Nanobody substitutions against a Mycolicibacterium DUF306 domain-containing protein

Target sequence: MVAAAAVFAGTATVLAGPVTADADLSGTYAVTWDLSQATALKNPEVKNERWTVTPCGAGCADVKPDKGIAGQMHLVDGRWEMTRTATLMNCNPGQPDQTTTTSIDAATLEGTQRTEVHCAGKSYEGPISLVKA

Starting nanobody sequence: QVQLVESGGGLVQAGGSLRLSCAASGYTSSIDATGWFRQAPGKEREGVAAMYTDTGIPLYADSVKGRFTISRDKGKNTVYLQMDSLKPEDTATYYCAAIKIIRGGSYFTHWGQGTQVTVSS

Folding the sequences together gives this model.
């Protein structure tokens, strides 16, 4: 990544055009969640999803997957982060059945996603990546 | 439309065992979890055990951990609840449920008609 030259003033309009990384988590993404190494699962595999993402303000993005639970990502220290919960059976009243946390680098859109299944005392995690479709 | 048929309920003495079955038909491929709920007279319905379809991870209520086991057959269209070490407080109507997460994180539950389990002391 270059620079910071004084020439930047003449080309800054081109280089400093709308910043795509922080304002542009928006649109449709192909999502790969690689659970192939998740030993807590009977059938570890790579999961593929499609997320529709809509901005909700500076550093904010609403996430609507084609499967599963919607959530909201926030930009924190160069990372998009999201926590989602589900209560399908209410097996421990007053707590969600599971929590899924997602953290991805804002520049590369790669990171980690982890699910804790609270009623089962189990968790699984793996790399996640988003590629704009 | 999904249809759920429970069987295996009955009367059993405390300490005994029963195995409930839930046969599903008409399924779409989008069912996210299948499980068992129960309701005793005068009480709210409560979750007993469930299994996520894609991961196979079972969930259990604390009151049944170590005593009840949820499983499914190879075709994944029949779900079982093995109930061991039964106690009088397990007496309830047991319902099979199929749960589908729909857009936006809402969910829809299909219920069976229920099967009675009575545990005598």
């Amino acid at each position: 990544m270059v620079a910071a030259a004084a020439v930047f003033a003449g080309t800054a309009t081109v280089l400093a055009g709308p910043v795509t990384a922080d304002a542009d988590l928006s649109g449709t993404y192909a999502v790969t969640w690689d659970l192939s190494q998740a030993t807590a699962l009977k059938n570890p595999e790579v999961k593929n999803e499609r997320w529709t993402v809509t901005p909700c303000g500076a550093g904010c993005a609403d996430v609507k997957p084609d499967k599963g639970i919607a959530g909201q990502m926030h930009l924190v220290d160069g990372r998009w982060e999201m926590t989602r919960t589900a209560t399908l059976m209410n097996c421990n009243p007053g707590q969600p059945d599971q929590t899924t946390t997602t953290s991805i680098d804002a520049a590369t859109l790669e990171g980690t996603q982890r699910t804790e299944v609270h009623c089962a005392g189990k968790s699984y995690e793996g790399p996640i990546s988003l590629v704009k479709a | 439309q999904v249809q759920l048929v429970e069987s295996g309920g009955g009367l059993v003495q405390a300490g005994g065992s029963l195995r409930l079955s839930c046969a599903a038909s008409g399924y779409t491929s989008s069912i996210d979890a299948t499980g068992w709920f129960r309701q005793a007279p005068g009480k709210e319905r409560e979750g007993v055990a469930a299994m996520y379809t894609d991961t196979g991870i079972p969930l259990y209520a604390d009151s049944v951990k170590g005593r009840f086991t949820i499983s499914r057959d190879k075709g994944k269209n029949t779900v079982y609840l093995q109930m061991d070490s039964l106690k009088p407080e397990d007496t309830a109507t047991y319902y099979c449920a199929a749960i589908k997460i729909i857009r936006g994180g809402s969910y829809f539950t299909h219920w069976g008609q229920g099967t009675q389990v009575t545990v005598s002391s």

The target site combines loop residues such as Leu41, Gly68, Leu88 and Met89, strand residues such as Ala86, Asp97, Gln98, Val117, Lys122 and Tyr124, and the helical Cys119 and Ala120. Numbering is sequential along each chain and follows no antibody scheme.

All structures and binding changes here are computed, not measured. Each variant is made from, and compared with, the best design so far, called the incumbent.

1. Does leucine 59 to arginine, in CDR2, raise, lower or preserve binding? Result: It lowers predicted binding. Binder Leu59 rests against target Met89 and Cys119, whereas the arginine variant finds no reliable placement. A charged side chain probably suits this nonpolar patch poorly.

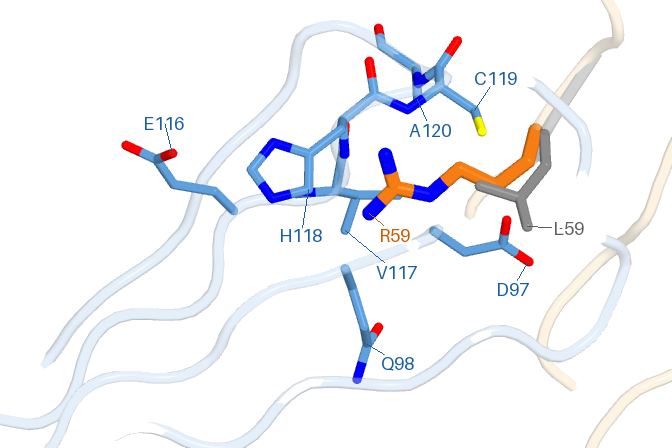
Leucine 59 to arginine, overlaid on the earlier pose near target Val117 and Cys119, with the old side chain gray, the new one orange and target residues blue. Throughout, dashed lines are the polar contacts of just the one model drawn; a bond that most other predictions lack is treated as absent in the text.

2. What does threonine 55 to asparagine, in CDR2, do to complex formation? Result: It is predicted to favour it greatly, and this variant becomes the incumbent. Threonine lies against target Leu41 and Tyr124. Asparagine keeps the Tyr124 packing and hydrogen-bonds to both Tyr124 and Gln98, which likely explains the gain. The pose also shifts, bringing binder Tyr52 against target Ala86 and binder Phe37 against target Leu88.

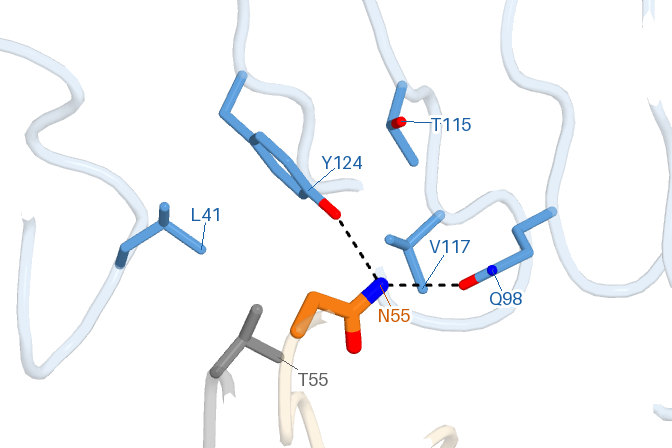
Threonine 55 to asparagine beside target Leu41, Gln98 and Tyr124.

3. If I introduce asparagine 55 to aspartate, does binding go down? Result: Yes, predicted binding drops. Aspartate retains the packing and hydrogen bond with target Tyr124, but both it and binder Asp54 lack the earlier bonds to target Gln98. An amide can donate and accept hydrogen bonds, while a carboxylate only accepts, which may be the difference.

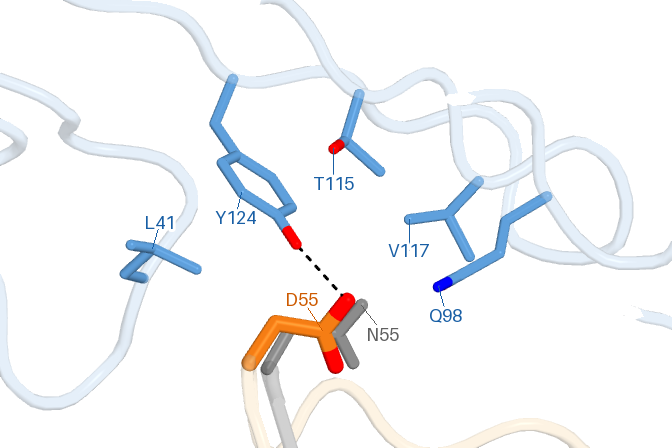
Asparagine 55 to aspartate beside target Gln98 and Tyr124.

4. Is binding raised, lowered or preserved by tyrosine 52 to valine, in CDR2? Result: It is sharply lowered in the prediction. Tyrosine covers target Ala86, Asp97 and Gln98 and hydrogen-bonds to Asp97 and the Leu88 backbone. Valine reaches only Leu88, and seems too small to replace the ring.

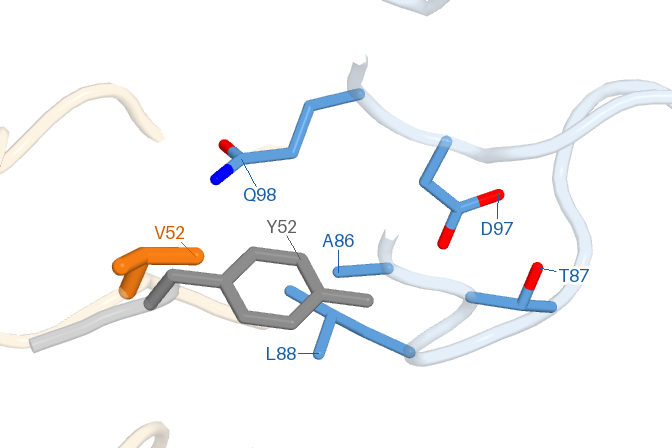
Tyrosine 52 to valine among target Ala86, Leu88, Asp97 and Gln98.

5. How does asparagine 55 to serine affect complex formation? Result: It is predicted to be strongly disfavoured. Serine still touches target Tyr124 but bonds to neither it nor Gln98, and binder Leu59 moves from target Met89 to Val117. Polarity alone appears insufficient without the reach to bridge both partners.

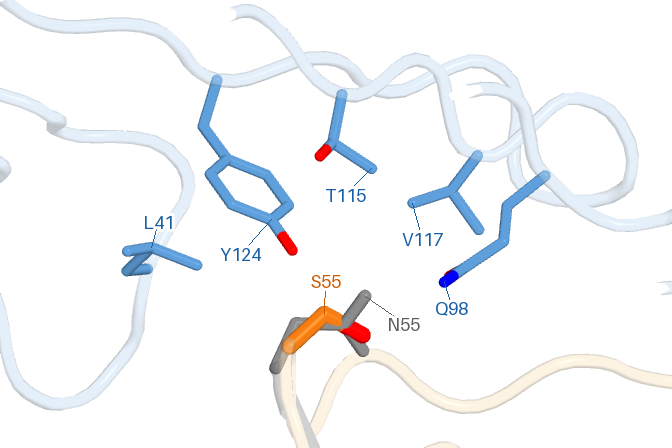
Asparagine 55 to serine beside target Gln98 and Tyr124.

6. With isoleucine 57 to threonine, in CDR2, does binding go down? Result: Yes, predicted binding falls steeply. Isoleucine sits against target Val117, Lys122 and Tyr124, while threonine only grazes Val117 and Ala120. The smaller, more polar side chain probably leaves this surface poorly covered.

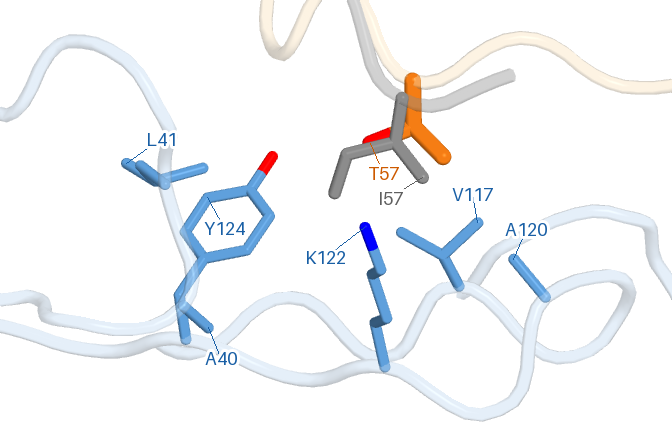
Isoleucine 57 to threonine near target Val117, Ala120, Lys122 and Tyr124.

7. Does aspartate 32 to serine, in CDR1, raise, lower or preserve binding? Result: It lowers computed binding. Aspartate only brushes target Gly68, whereas serine packs against it and hydrogen-bonds to its backbone. Binder Phe37 loses target Leu88, but other contacts form, so the contacts do not readily explain the decline.

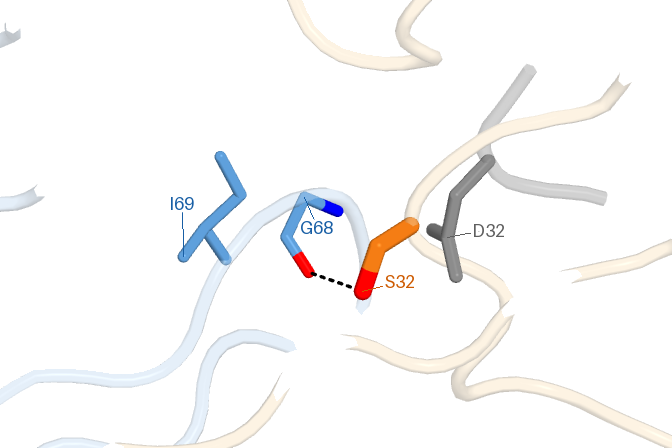
Aspartate 32 to serine beside target Gly68 and Ile69.

8. What is the outcome of isoleucine 57 to glutamate for complex formation? Result: It is predicted to be heavily disfavoured. Glutamate keeps target Val117 and forms a salt bridge with Lys122, but gives up the packing on Lys122 and Tyr124. Together with the threonine variant, this suggests that nonpolar coverage matters more here than pairing charges.

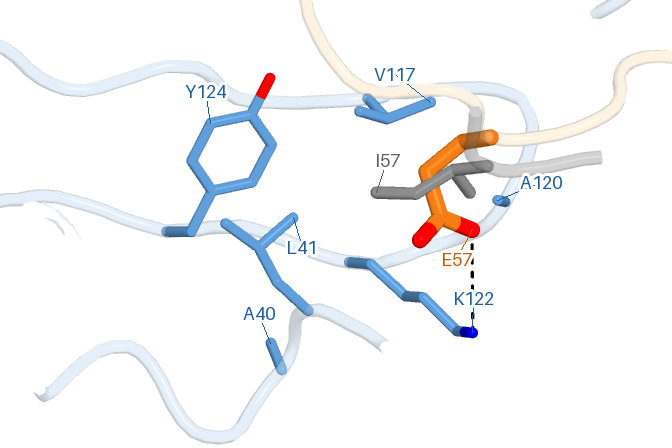
Isoleucine 57 to glutamate near target Val117, Lys122 and Tyr124.

9. If I introduce tyrosine 52 to phenylalanine, does binding go down? Result: No, predicted binding goes up, making this the incumbent. Removing the hydroxyl costs the hydrogen bonds to target Asp97 and Leu88, yet the ring stays on Ala86 and Gln98 and now packs against Leu88. Binder Ala33 also meets target Leu88, as it does in the valine variant, so the likely advantage is a broad, nonpolar ring.

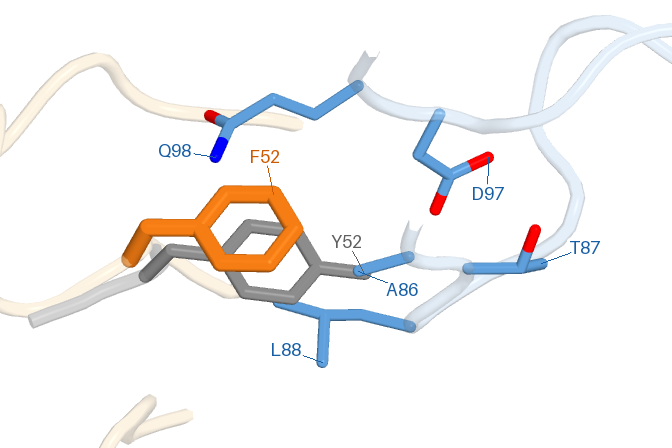
Tyrosine 52 to phenylalanine among target Ala86, Leu88, Asp97 and Gln98.

10. Do leucine 59 to phenylalanine, tyrosine 107 to leucine and threonine 109 to valine together raise, lower or preserve binding? Result: They raise predicted binding, and all three pass into the new incumbent. Leucine 59 touches target Met89 and Asp97, and phenylalanine adds Leu88, Val117, Cys119 and Ala120. In CDR3, residue 107 trades packing and a backbone hydrogen bond at target Thr87 for packing on Leu88. Residue 109 has no lasting contact before or after. Wider nonpolar coverage is a plausible cause, but no single substitution can be credited.

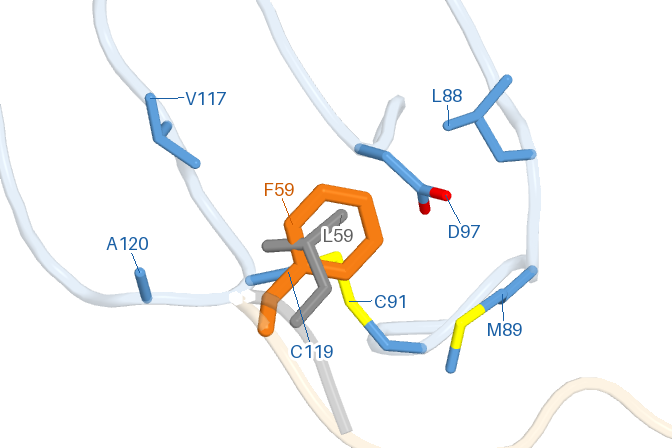
Leucine 59 to phenylalanine among target Leu88, Met89, Val117, Cys119 and Ala120.

11. What does asparagine 55 to leucine do to complex formation? Result: It is predicted to disfavour it. Leucine exchanges the hydrogen bonds to target Gln98 and Tyr124 for packing on target Trp33, Lys47 and Thr115, and binder Ile57 loses target Lys122. The new packing apparently cannot repay the lost polar bridge.

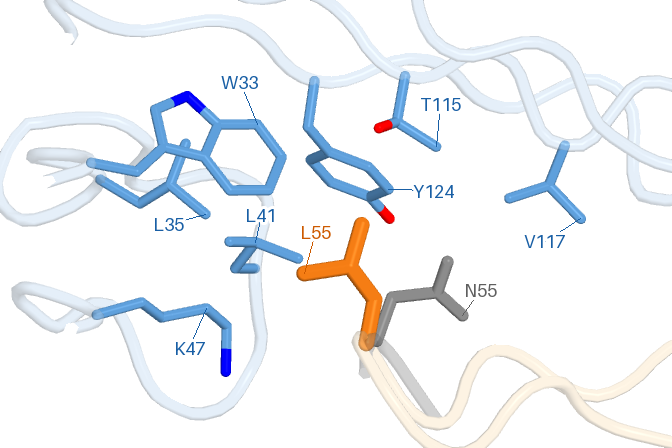
Asparagine 55 to leucine near target Trp33, Lys47, Thr115 and Tyr124.

12. With aspartate 32 to asparagine, does binding go down? Result: No, predicted binding holds about steady, and the incumbent stays. Aspartate by now hydrogen-bonds to the backbone of target Gly68, which asparagine only skims. Neither that bond nor the charge seems to count for much.

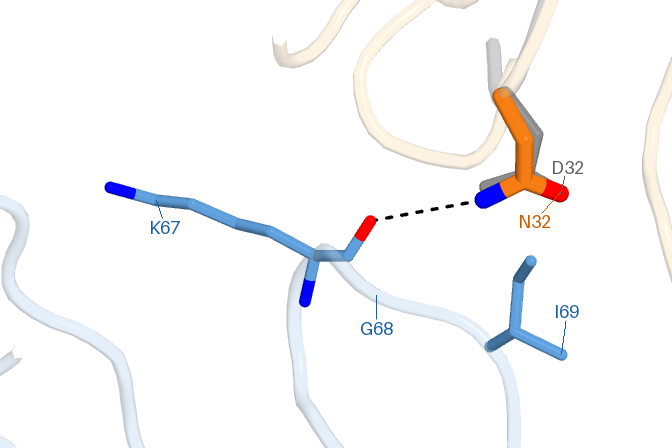
Aspartate 32 to asparagine beside target Lys67, Gly68 and Ile69.

13. Is binding raised, lowered or preserved by combining aspartate 32 to valine, alanine 33 to glycine and phenylalanine 52 to asparagine? Result: Predicted binding is much lower. In the incumbent, these residues respectively bond to target Gly68, touch Leu88, and cover Ala86, Leu88, Asp97 and Gln98. The variant has no dependable docked arrangement. Losing the ring may contribute, though the three effects cannot be separated.

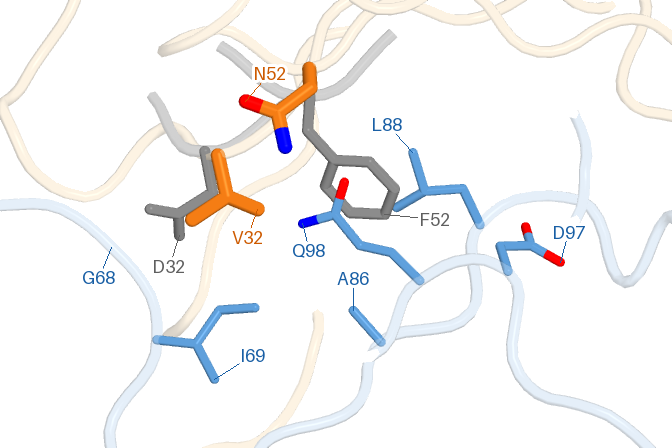
Phenylalanine 52 to asparagine and aspartate 32 to valine, overlaid on the earlier pose near target Gly68, Ala86, Leu88 and Gln98.

14. How do asparagine 55 to threonine, proline 58 to alanine and leucine 107 to tyrosine together affect complex formation? Result: It is predicted to be strongly disfavoured. Threonine touches target Tyr124 without bonding to it or Gln98, and tyrosine loosens the packing on target Leu88. Residue 58 only grazes target Ala120 either way. Reversing the second variant's gain is a likely cause, but is not isolated here.

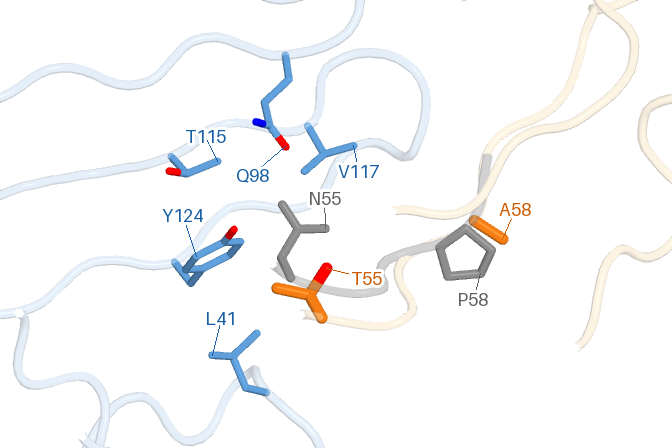
Asparagine 55 to threonine and proline 58 to alanine, with target Gln98, Val117 and Tyr124.

15. If I introduce isoleucine 101 to glutamate, in CDR3, does binding go down? Result: Yes, it drops in the prediction. Isoleucine lies against target Ile69 and Ala86, glutamate keeps no stable contact, and binder Leu107 loses target Leu88. The charged group probably prefers water to this nonpolar patch.

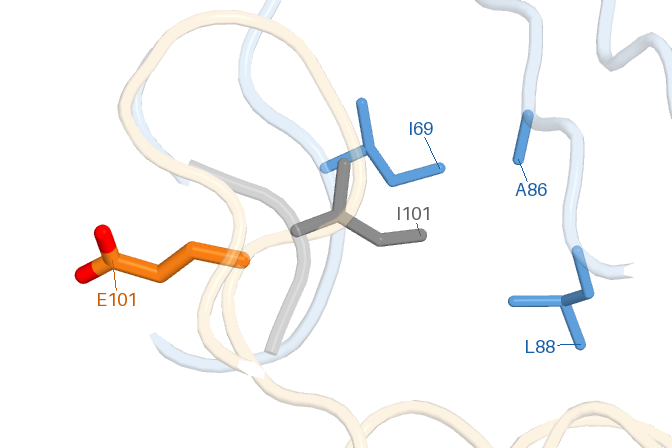
Isoleucine 101 to glutamate near target Ile69, Ala86 and Leu88.

16. Do serine 30 to tryptophan, phenylalanine 52 to asparagine and leucine 107 to tyrosine together raise, lower or preserve binding? Result: They greatly lower predicted binding. Binder Ser30, in CDR1, only brushes target Asp66 and Lys67, while binder Phe52 and Leu107 both press on target Leu88. The variant again lacks a trustworthy placement. Both variants carrying Asn52 behave this way, which suggests, without proving, that the ring is needed.

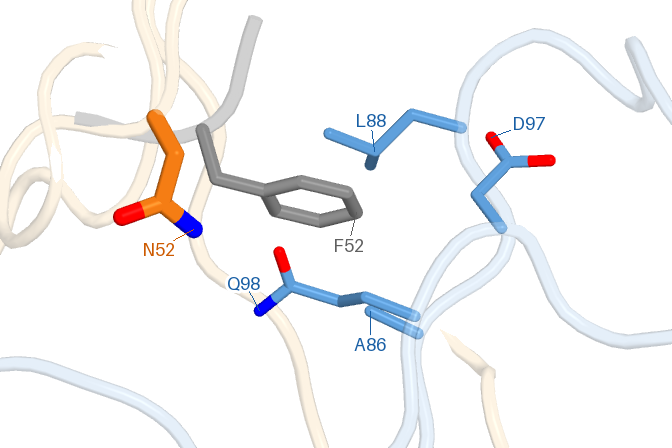
Phenylalanine 52 to asparagine among target Ala86, Leu88, Asp97 and Gln98.

The best design overall is the tenth variant, with a confidently modelled interface and far better predicted binding than the start. It carries Phe52, Asn55, Phe59, Leu107 and Val109.

Final sequence: QVQLVESGGGLVQAGGSLRLSCAASGYTSSIDATGWFRQAPGKEREGVAAMFTDNGIPFYADSVKGRFTISRDKGKNTVYLQMDSLKPEDTATYYCAAIKIIRGGSLFVHWGQGTQVTVSS

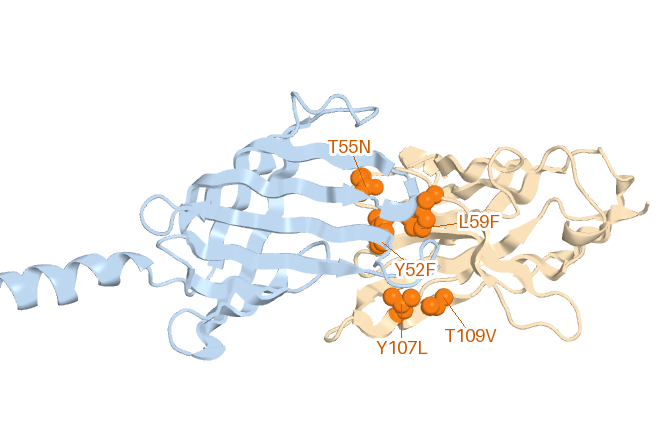
The final complex, with the target pale blue, the binder pale orange and side chains that differ from the start as orange spheres.

Against this target, the predictions favour nonpolar packing around Leu88, Met89 and Val117 beside one precise polar bridge, carried mostly by CDR2. Binder position 55 does best as asparagine, linking target Gln98 and Tyr124, and does worse as aspartate, serine, threonine or leucine. Position 52 favours a phenylalanine ring over target Ala86 and Leu88. Positions 57 and 101 favour isoleucine, against target Val117 and Tyr124 and against target Ile69 and Ala86, respectively. Phe59 and Leu107 extend the nonpolar coverage, though their benefit appears only jointly with Val109.

The predictions argue against charges at binder positions 57, 59 and 101, and against small side chains at 52 and 57. An added hydrogen bond or salt bridge is not enough to expect a gain, particularly when it replaces good packing.